This site on the gp18 domain-containing baseplate plug protein of cyanophage Pam3 poses a mixed chemical problem. A binder must cover nonpolar side chains on the target's strands while accommodating the charged and polar groups around them. All structures and binding effects described here are computed, and none is measured.

Target sequence: MAQYLKIDLVEKYNNSYSVILEEVEYRIEIKYNRRNDGWYLSFYDPQTYDLDADDNSDSMILGGKKLMPNQNILWRSNDDRLPTGVLAPMDTTRSENPAPVSLDNLGTSKQYELIYFTRQQVIDSQDG

Starting nanobody, numbered sequentially rather than by an antibody scheme: EVQLQASGGGLVQPGGSLRLSCAASGITNLMGISSWYRQAPGKQREVVATIITEDFNLYQDSVEGRFTISRDMAKNTVYLQMNSLKPEDTAVYFCNANPILNLNVGYWGQGTQVTVSS

Co-folded model of the target and the binder:
């Protein structure tokens, strides 16, 4: 079953969540970049991630993936620690020409919601 | 080639029920996002119901509580159960799907006519 990642973006620029994807715990960060009005997602090892630290680069598994409408964030990622499914910001308005993922349109009950499709769902979506 | 075919429309009296089906070929299942749209004469096509996950479905306000979207992965089919039908539900109904393997590409089915009149 697809997993809906409930994200309440209460911080204007930087939001951090603990999530479990296919029985593996991750720390994710979703950071806003004012220069291009875009959101970026990173994966971290929760065992070494420090909420109070300014620099968590040693804990980073996948860094700085720009959230693009309906696009898999995990595509072409080579790190075995990452989940093996599909994670994407999905356009709930079903627009044919969707606006970019930006400051005001990402999050719970907004245009773009983060959806994780498991490895098994990806397998089931193929011929067989 | 991916093809979606909507069926199950017809003529029904107010208060009646219909179940629409959208069968897919050329892809092995409809995982991802699937939606039903409708278009009344002289109006723009509008989204009626969307299934994002089996536990996360969205409905147009005018149909909430009366319509139910669902999927049967074994049959590669999306359904719209329409209850308590009203004359304003009269339209051609279309299905649309974005499969998991290509989430940024939507496929459209041919429409099926639903007419609600006494």
């Amino acid at each position: 079953m697809a997993q809906y990642l409930k994200i309440d973006l209460v911080e204007k620029y930087n939001n951090s969540y603990s999530v479990i994807l296919e029985e593996v715990e991750y720390r994710i960060e979703i950071k806003y970049n004012r220069r291009n009005d875009g959101w970026y997602l990173s994966f971290y090892d929760p065992q070494t991630y420090d909420l109070d630290a300014d620099d968590n680069s040693d804990s980073m598994i996948l860094g700085g993936k720009k959230l693009m409408p309906n696009q898999n964030i995990l595509w072409r990622s080579n790190d075995d620690r990452l989940p093996t499914g599909v994670l994407a910001p999905m356009d709930t308005t079903r627009s044919e020409n969707p606006a970019p993922v930006s400051l005001d349109n990402l999050g719970t009950s907004k245009q773009y919601e983060l959806i994780y499709f498991t490895r098994q769902q990806v397998i089931d979506s193929q011929d067989g | 080639e991916v093809q979606l075919q909507a069926s199950g429309g017809g003529l029904v009296q107010p208060g009646g029920s219909l179940r629409l089906s959208c069968a897919a070929s050329g892809i092995t299942n409809l995982m991802g996002i699937s939606s039903w749209y409708r278009q009344a004469p002289g109006k723009q096509r509008e989204v009626v119901a969307t299934i994002i996950t089996e536990d996360f479905n969205l409905y147009q306000d005018s149909v909430e509580g009366r319509f139910t979207i669902s999927r049967d992965m074994a049959k590669n089919t999306v359904y719209l159960q329409m209850n308590s039908l009203k004359p304003e539900d009269t339209a051609v109904y279309f299905c649309n799907a974005n499969p998991i393997l290509n989430l940024n590409v939507g496929y459209w089915g041919q429409g099926t006519q639903v007419t609600v009149s006494s």

Initially, binder S35, Y37, N96 and N98 hydrogen-bond to the target's loop residue R94. Binder I33, I52, I100 and L103 cover nonpolar target residues including V86, M90, I115 and F117. This nanobody is the first working design, and each candidate is made from and compared with the working design of the moment.

## Candidate 1: I100F, L103Y

The predicted affinity conferred by I100F and L103Y trails that of the working design by a wide margin. In CDR3, I100 originally lies against target V86, F117, Q121, V122 and S125, and L103 against target N70, M90 and F117. No reliable pose emerges for the variant, suggesting that one or both rings fit poorly.

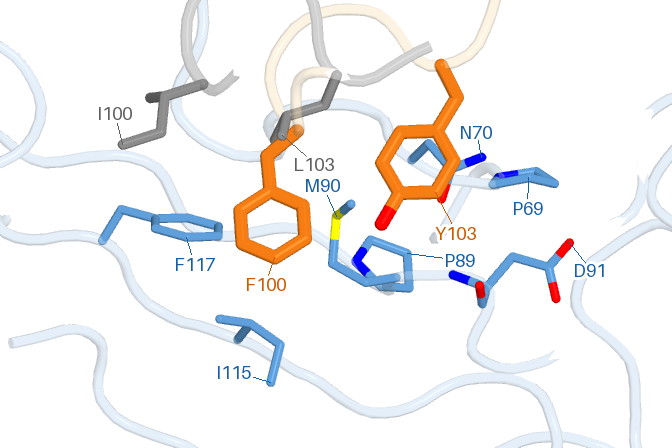
I100F and L103Y are overlaid on the earlier pose near target N70, M90 and F117, with old side chains gray, new ones orange and target residues blue. Each close-up shows one of several predicted models, with close polar atoms joined by dashes; only those that persist from model to model count as bonds in the text.

## Candidate 2: I52Y, I100F

The binder is altered by I52Y and I100F, and its predicted grip loosens. In CDR2, Y52 keeps target I115 and adds M90, but F100 touches only target S125 and Q126. The pose shifts, and binder L103 leaves target F117. The ring at 100 may be too bulky for the isoleucine's place.

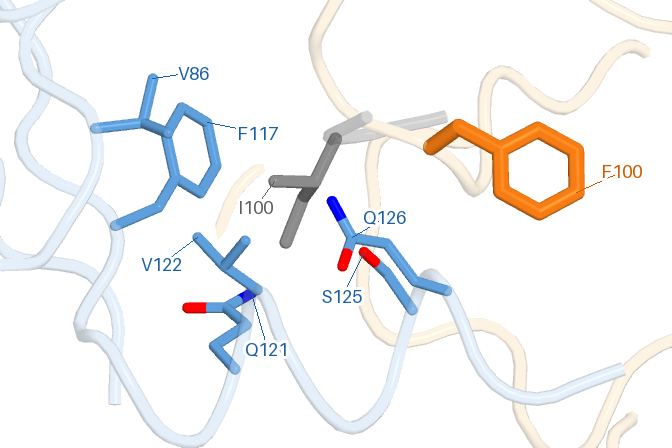
I100F is shown with target V86, F117, S125 and Q126.

## Candidate 3: I52F, T53S

With I52F and T53S, the modelled interaction is essentially unaffected. F52 adds target M90 to I115, and S53 newly reaches target A2, while binder F56 loses target E113. Position 52 evidently accommodates a ring, which points to F100 as the likelier liability in candidate 2.

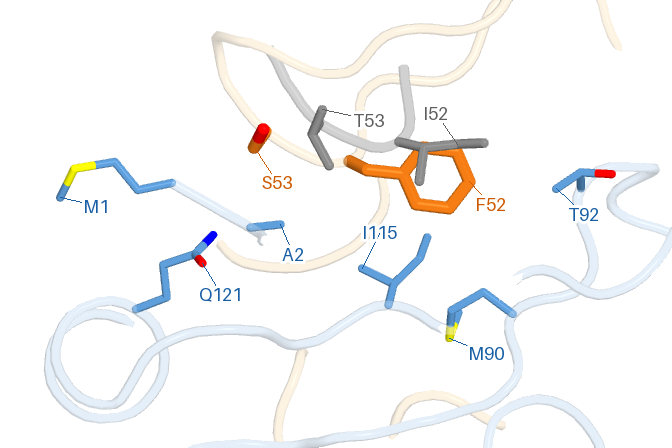
I52F and T53S are shown with target A2, M90 and I115.

## Candidate 4: S35R, I52V

The computed affinity with S35R and I52V falls far below the working design's. S35 normally hydrogen-bonds to target R94, and I52 rests on target I115. The variant cannot be placed with confidence. A long, positive side chain beside the target's arginine is a plausible cause, although the shorter valine may contribute.

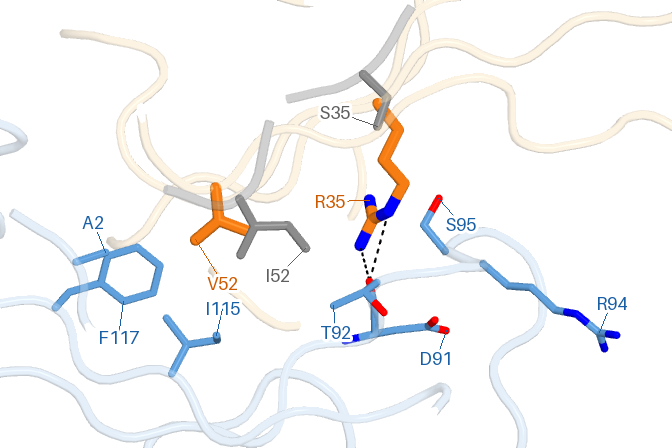
S35R and I52V are shown with target R94 and I115.

## Candidate 5: I33L, N96R

I33L and N96R leave the binder's predicted grip about as it was. In CDR1, L33 retains target M90 and R94. In CDR3, R96 replaces a hydrogen bond to target R94 with a nearby like charge, while binder W108 gains target E96. The contacts do not clearly explain why the repulsion is tolerated.

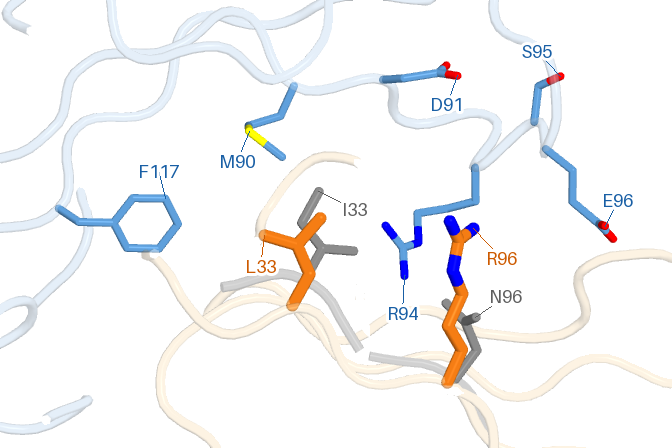
I33L and N96R are shown with target M90, R94 and E96.

## Candidate 6: S35W, I100Y

With S35W and I100Y, the predicted interaction suffers severely, and no dependable pose is found. Tryptophan replaces a small hydrogen-bonding partner of target R94, and tyrosine replaces the isoleucine beside target V86 and F117. Either could cause crowding.

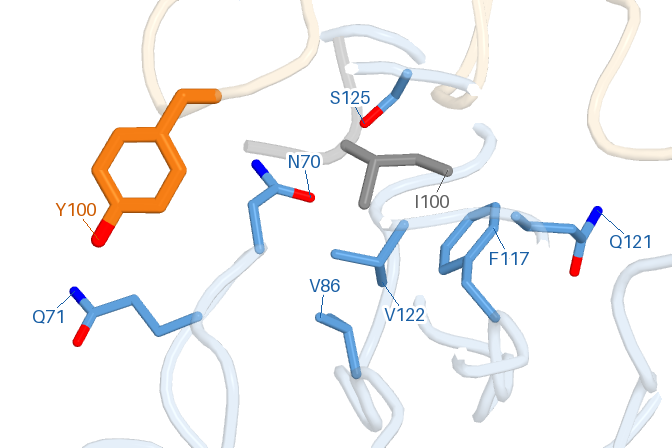
I100Y is overlaid on the earlier pose near target V86, F117 and V122.

## Candidate 7: T28L, L103G

The affinity expected from T28L and L103G trails the working design's by far. T28 hydrogen-bonds to the backbone of target D127, which leucine's side chain cannot do. Glycine removes the side chain covering target N70, M90 and F117 and may make CDR3 more flexible. The pose is uncertain, and the two effects cannot be separated.

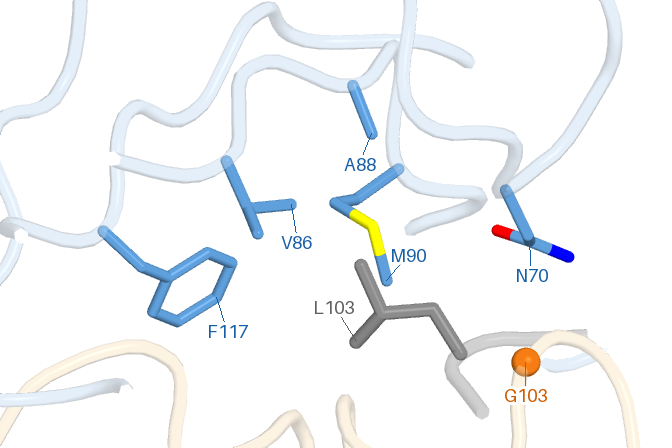
L103G is overlaid on the earlier pose near target N70, M90 and F117.

## Candidate 8: L30H, N98S

The binder is altered by L30H and N98S, and its predicted grip tightens. H30 grazes target D124 and S125, where leucine had no stable contact, and the shorter S98 preserves the hydrogen bond to target R94. Binder I33 gains target F117 and I52 gains M90, although other contacts lapse. The benefit may come from this repacking, and both mutations enter the working design.

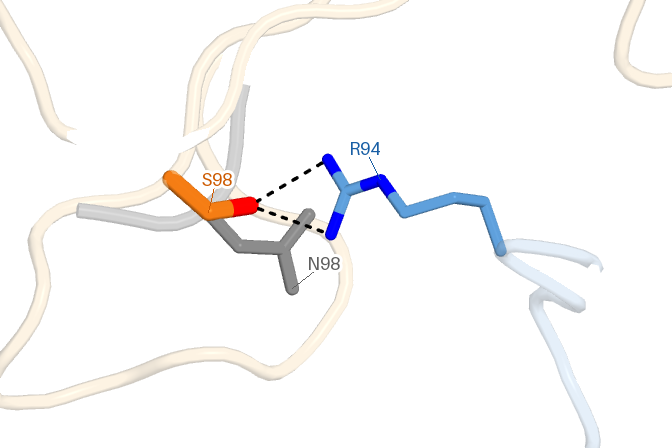
N98S is shown with target R94.

## Candidate 9: S35A, I100L

With S35A and I100L, the computed interaction is largely unaffected. Binder positions 35 and 96 lose their hydrogen bonds to target R94. L100 gives up target V86 but keeps its other neighbours and adds a backbone hydrogen bond to target S125. This and new packing by binder F56 and V105 may offset the losses.

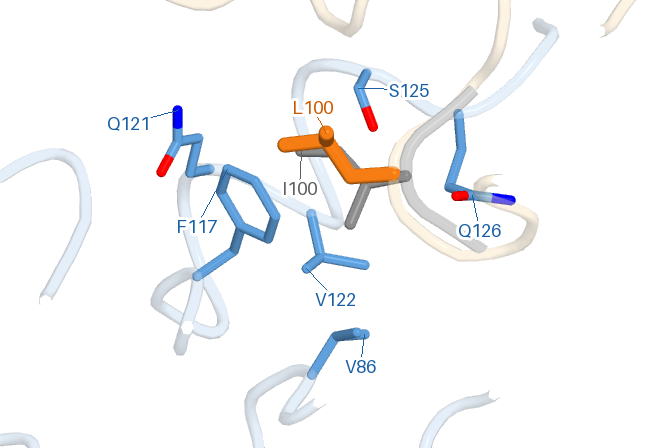
I100L is shown with target V86, F117, V122 and S125.

## Candidate 10: I100S, V105I

The predicted affinity conferred by I100S and V105I roughly equals that of the working design. S100 abandons the nonpolar patch and only brushes target S125 and Q126, while I105 gains target R94 and S95. The pose shifts, bringing binder T53 onto target F117. Rearrangement may compensate for a small residue at 100.

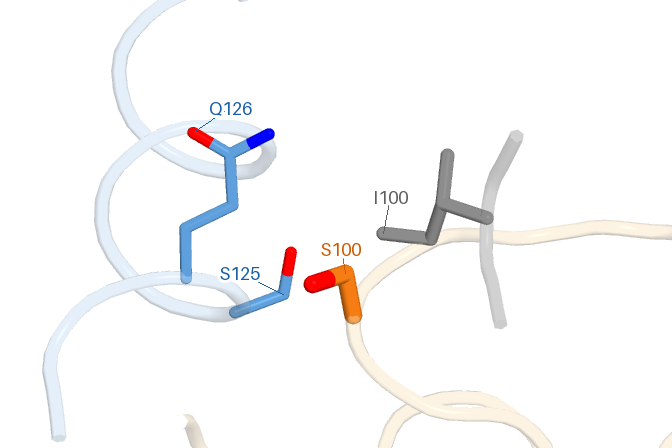
I100S is shown near target S125 and Q126, with the old binder overlaid on the new pose.

## Candidate 11: S35A, L58V

S35A and L58V loosen the binder's modelled grip. A35 cannot form serine's hydrogen bond to target R94, while V58 in CDR2 still meets target T92. Binder I52 loses target M90, and binder N104 loses its bond to target N70. Since S35A was tolerated in candidate 9, the accompanying mutation appears to matter.

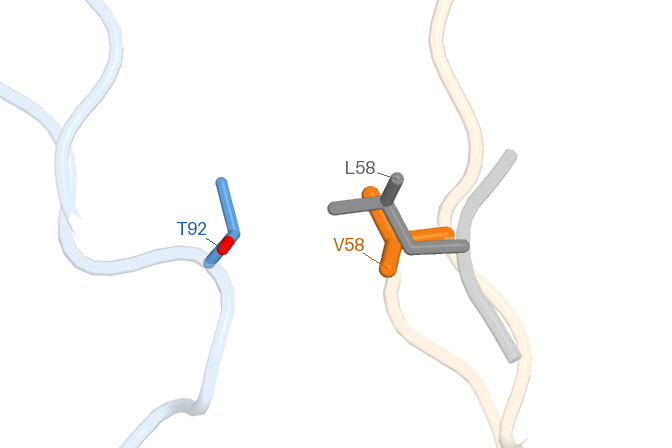
L58V is shown with target T92.

## Candidate 12: N29R, L58I

With N29R and L58I, the predicted interaction is little changed. R29 trades a hydrogen bond to the backbone of target D124 for glancing contacts with target I123, D124 and Q126. I58 keeps target T92. The original bond from CDR1 therefore seems dispensable.

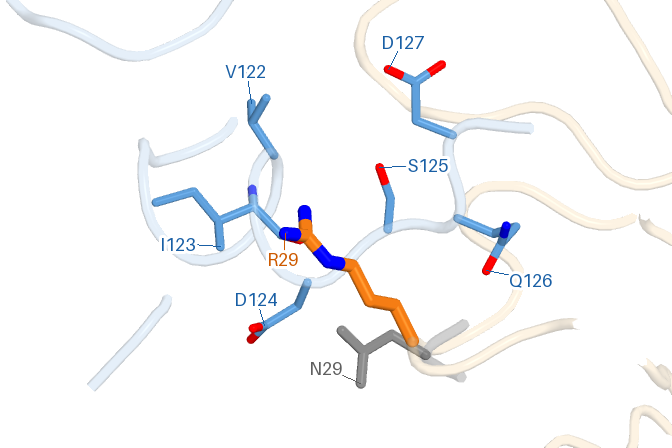
N29R is shown with target I123, D124 and Q126.

## Candidate 13: N29P, L58K

The computed affinity with N29P and L58K about matches the working design's. P29 drops the bond to target D124 and rests on target S125. K58 stays against target T92 and adds hydrogen bonds to it and to the backbone of target K110. Losses elsewhere, including binder I33 on target F117, may cancel these gains.

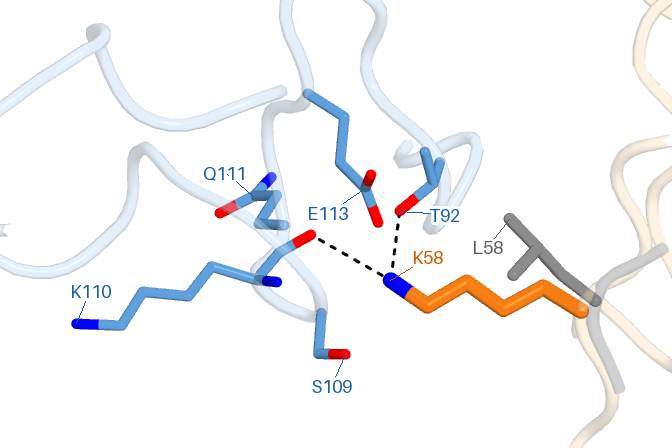
L58K is shown with target T92, K110 and E113.

## Candidate 14: N96S, L103N

The binder is altered by N96S and L103N, and its predicted grip loosens sharply. Binder positions 96 and 35 lose their bonds to target R94, and N103 moves from target N70 to Q71. Candidates 9 and 10 tolerated losing both bonds, so suspicion falls on replacing L103, though that change is not isolated.

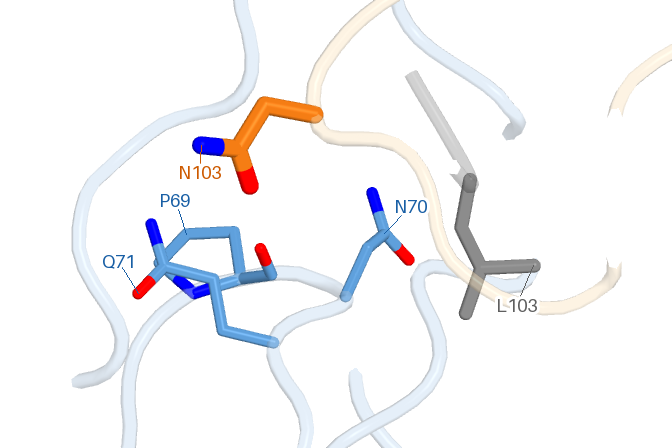
L103N is shown near target N70 and Q71, with the old binder overlaid on the new pose.

## Candidate 15: F56Y, G106H

With F56Y and G106H, the predicted interaction benefits. In CDR2, Y56 keeps its ring against target Y4 and I115 and adds a hydrogen bond to target E113, a good match of hydroxyl and carboxylate. In CDR3, H106 reaches target R94, where glycine had no stable contact. Binder N104 and W108 also gain hydrogen bonds. Either mutation may be responsible, and both are carried forward.

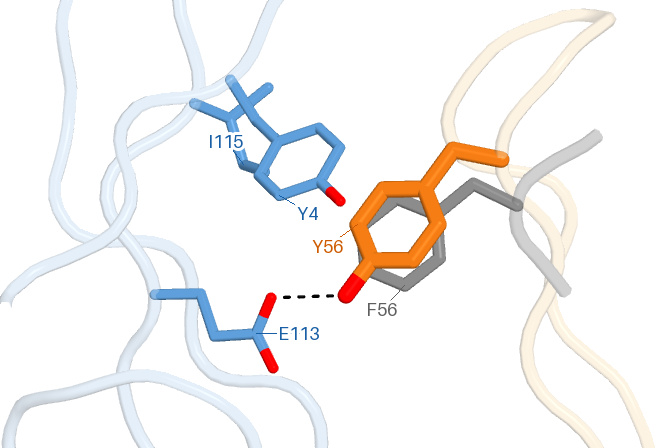
F56Y is shown with target Y4, E113 and I115.

## Candidate 16: I33V, L58K

The predicted affinity conferred by I33V and L58K exceeds that of the working design. V33 keeps target M90, R94 and F117 and adds a backbone hydrogen bond to R94. K58 retains target T92 and forms a salt bridge with target E113. That bridge was absent in candidate 13, so lysine's value may depend on its neighbours, such as binder Y56. Both mutations are kept.

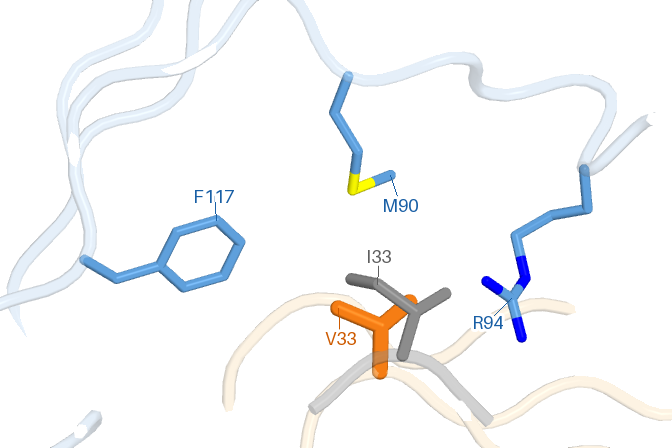
I33V is shown with target M90, R94 and F117.

## What the predictions favor

The best design overall is candidate 16, which carries L30H, I33V, F56Y, L58K, N98S and G106H. Its modelled interface is confident, and its predicted binding is far stronger than that of the starting nanobody.

Final sequence: EVQLQASGGGLVQPGGSLRLSCAASGITNHMGVSSWYRQAPGKQREVVATIITEDYNKYQDSVEGRFTISRDMAKNTVYLQMNSLKPEDTAVYFCNASPILNLNVHYWGQGTQVTVSS

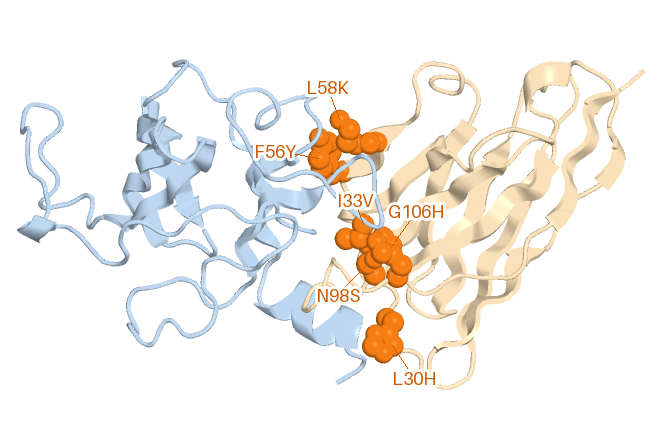
The final complex is shown with the target pale blue, the binder pale orange and the side chains that differ from the start as orange spheres.

The predictions favor surrounding target R94 with neutral hydrogen-bonding partners: binder S35, N96 and S98 for its side chain or nearby polar groups, and Y37 for its backbone. Some of these bonds can be lost without a predicted penalty. Target V86, M90 and F117 suit aliphatic cover from binder V33, I52 and I100. Target E113 suits a hydroxyl-bearing ring at binder position 56 together with lysine at 58, while position 29 tolerates varied chemistry.

Because mutations came in pairs, the cautions are inferences. The predictions favor avoiding bulky residues at binder position 35 and aromatic rings at 100, and keeping leucine at 103 beside target N70, since every candidate that replaced it is predicted to bind far more weakly.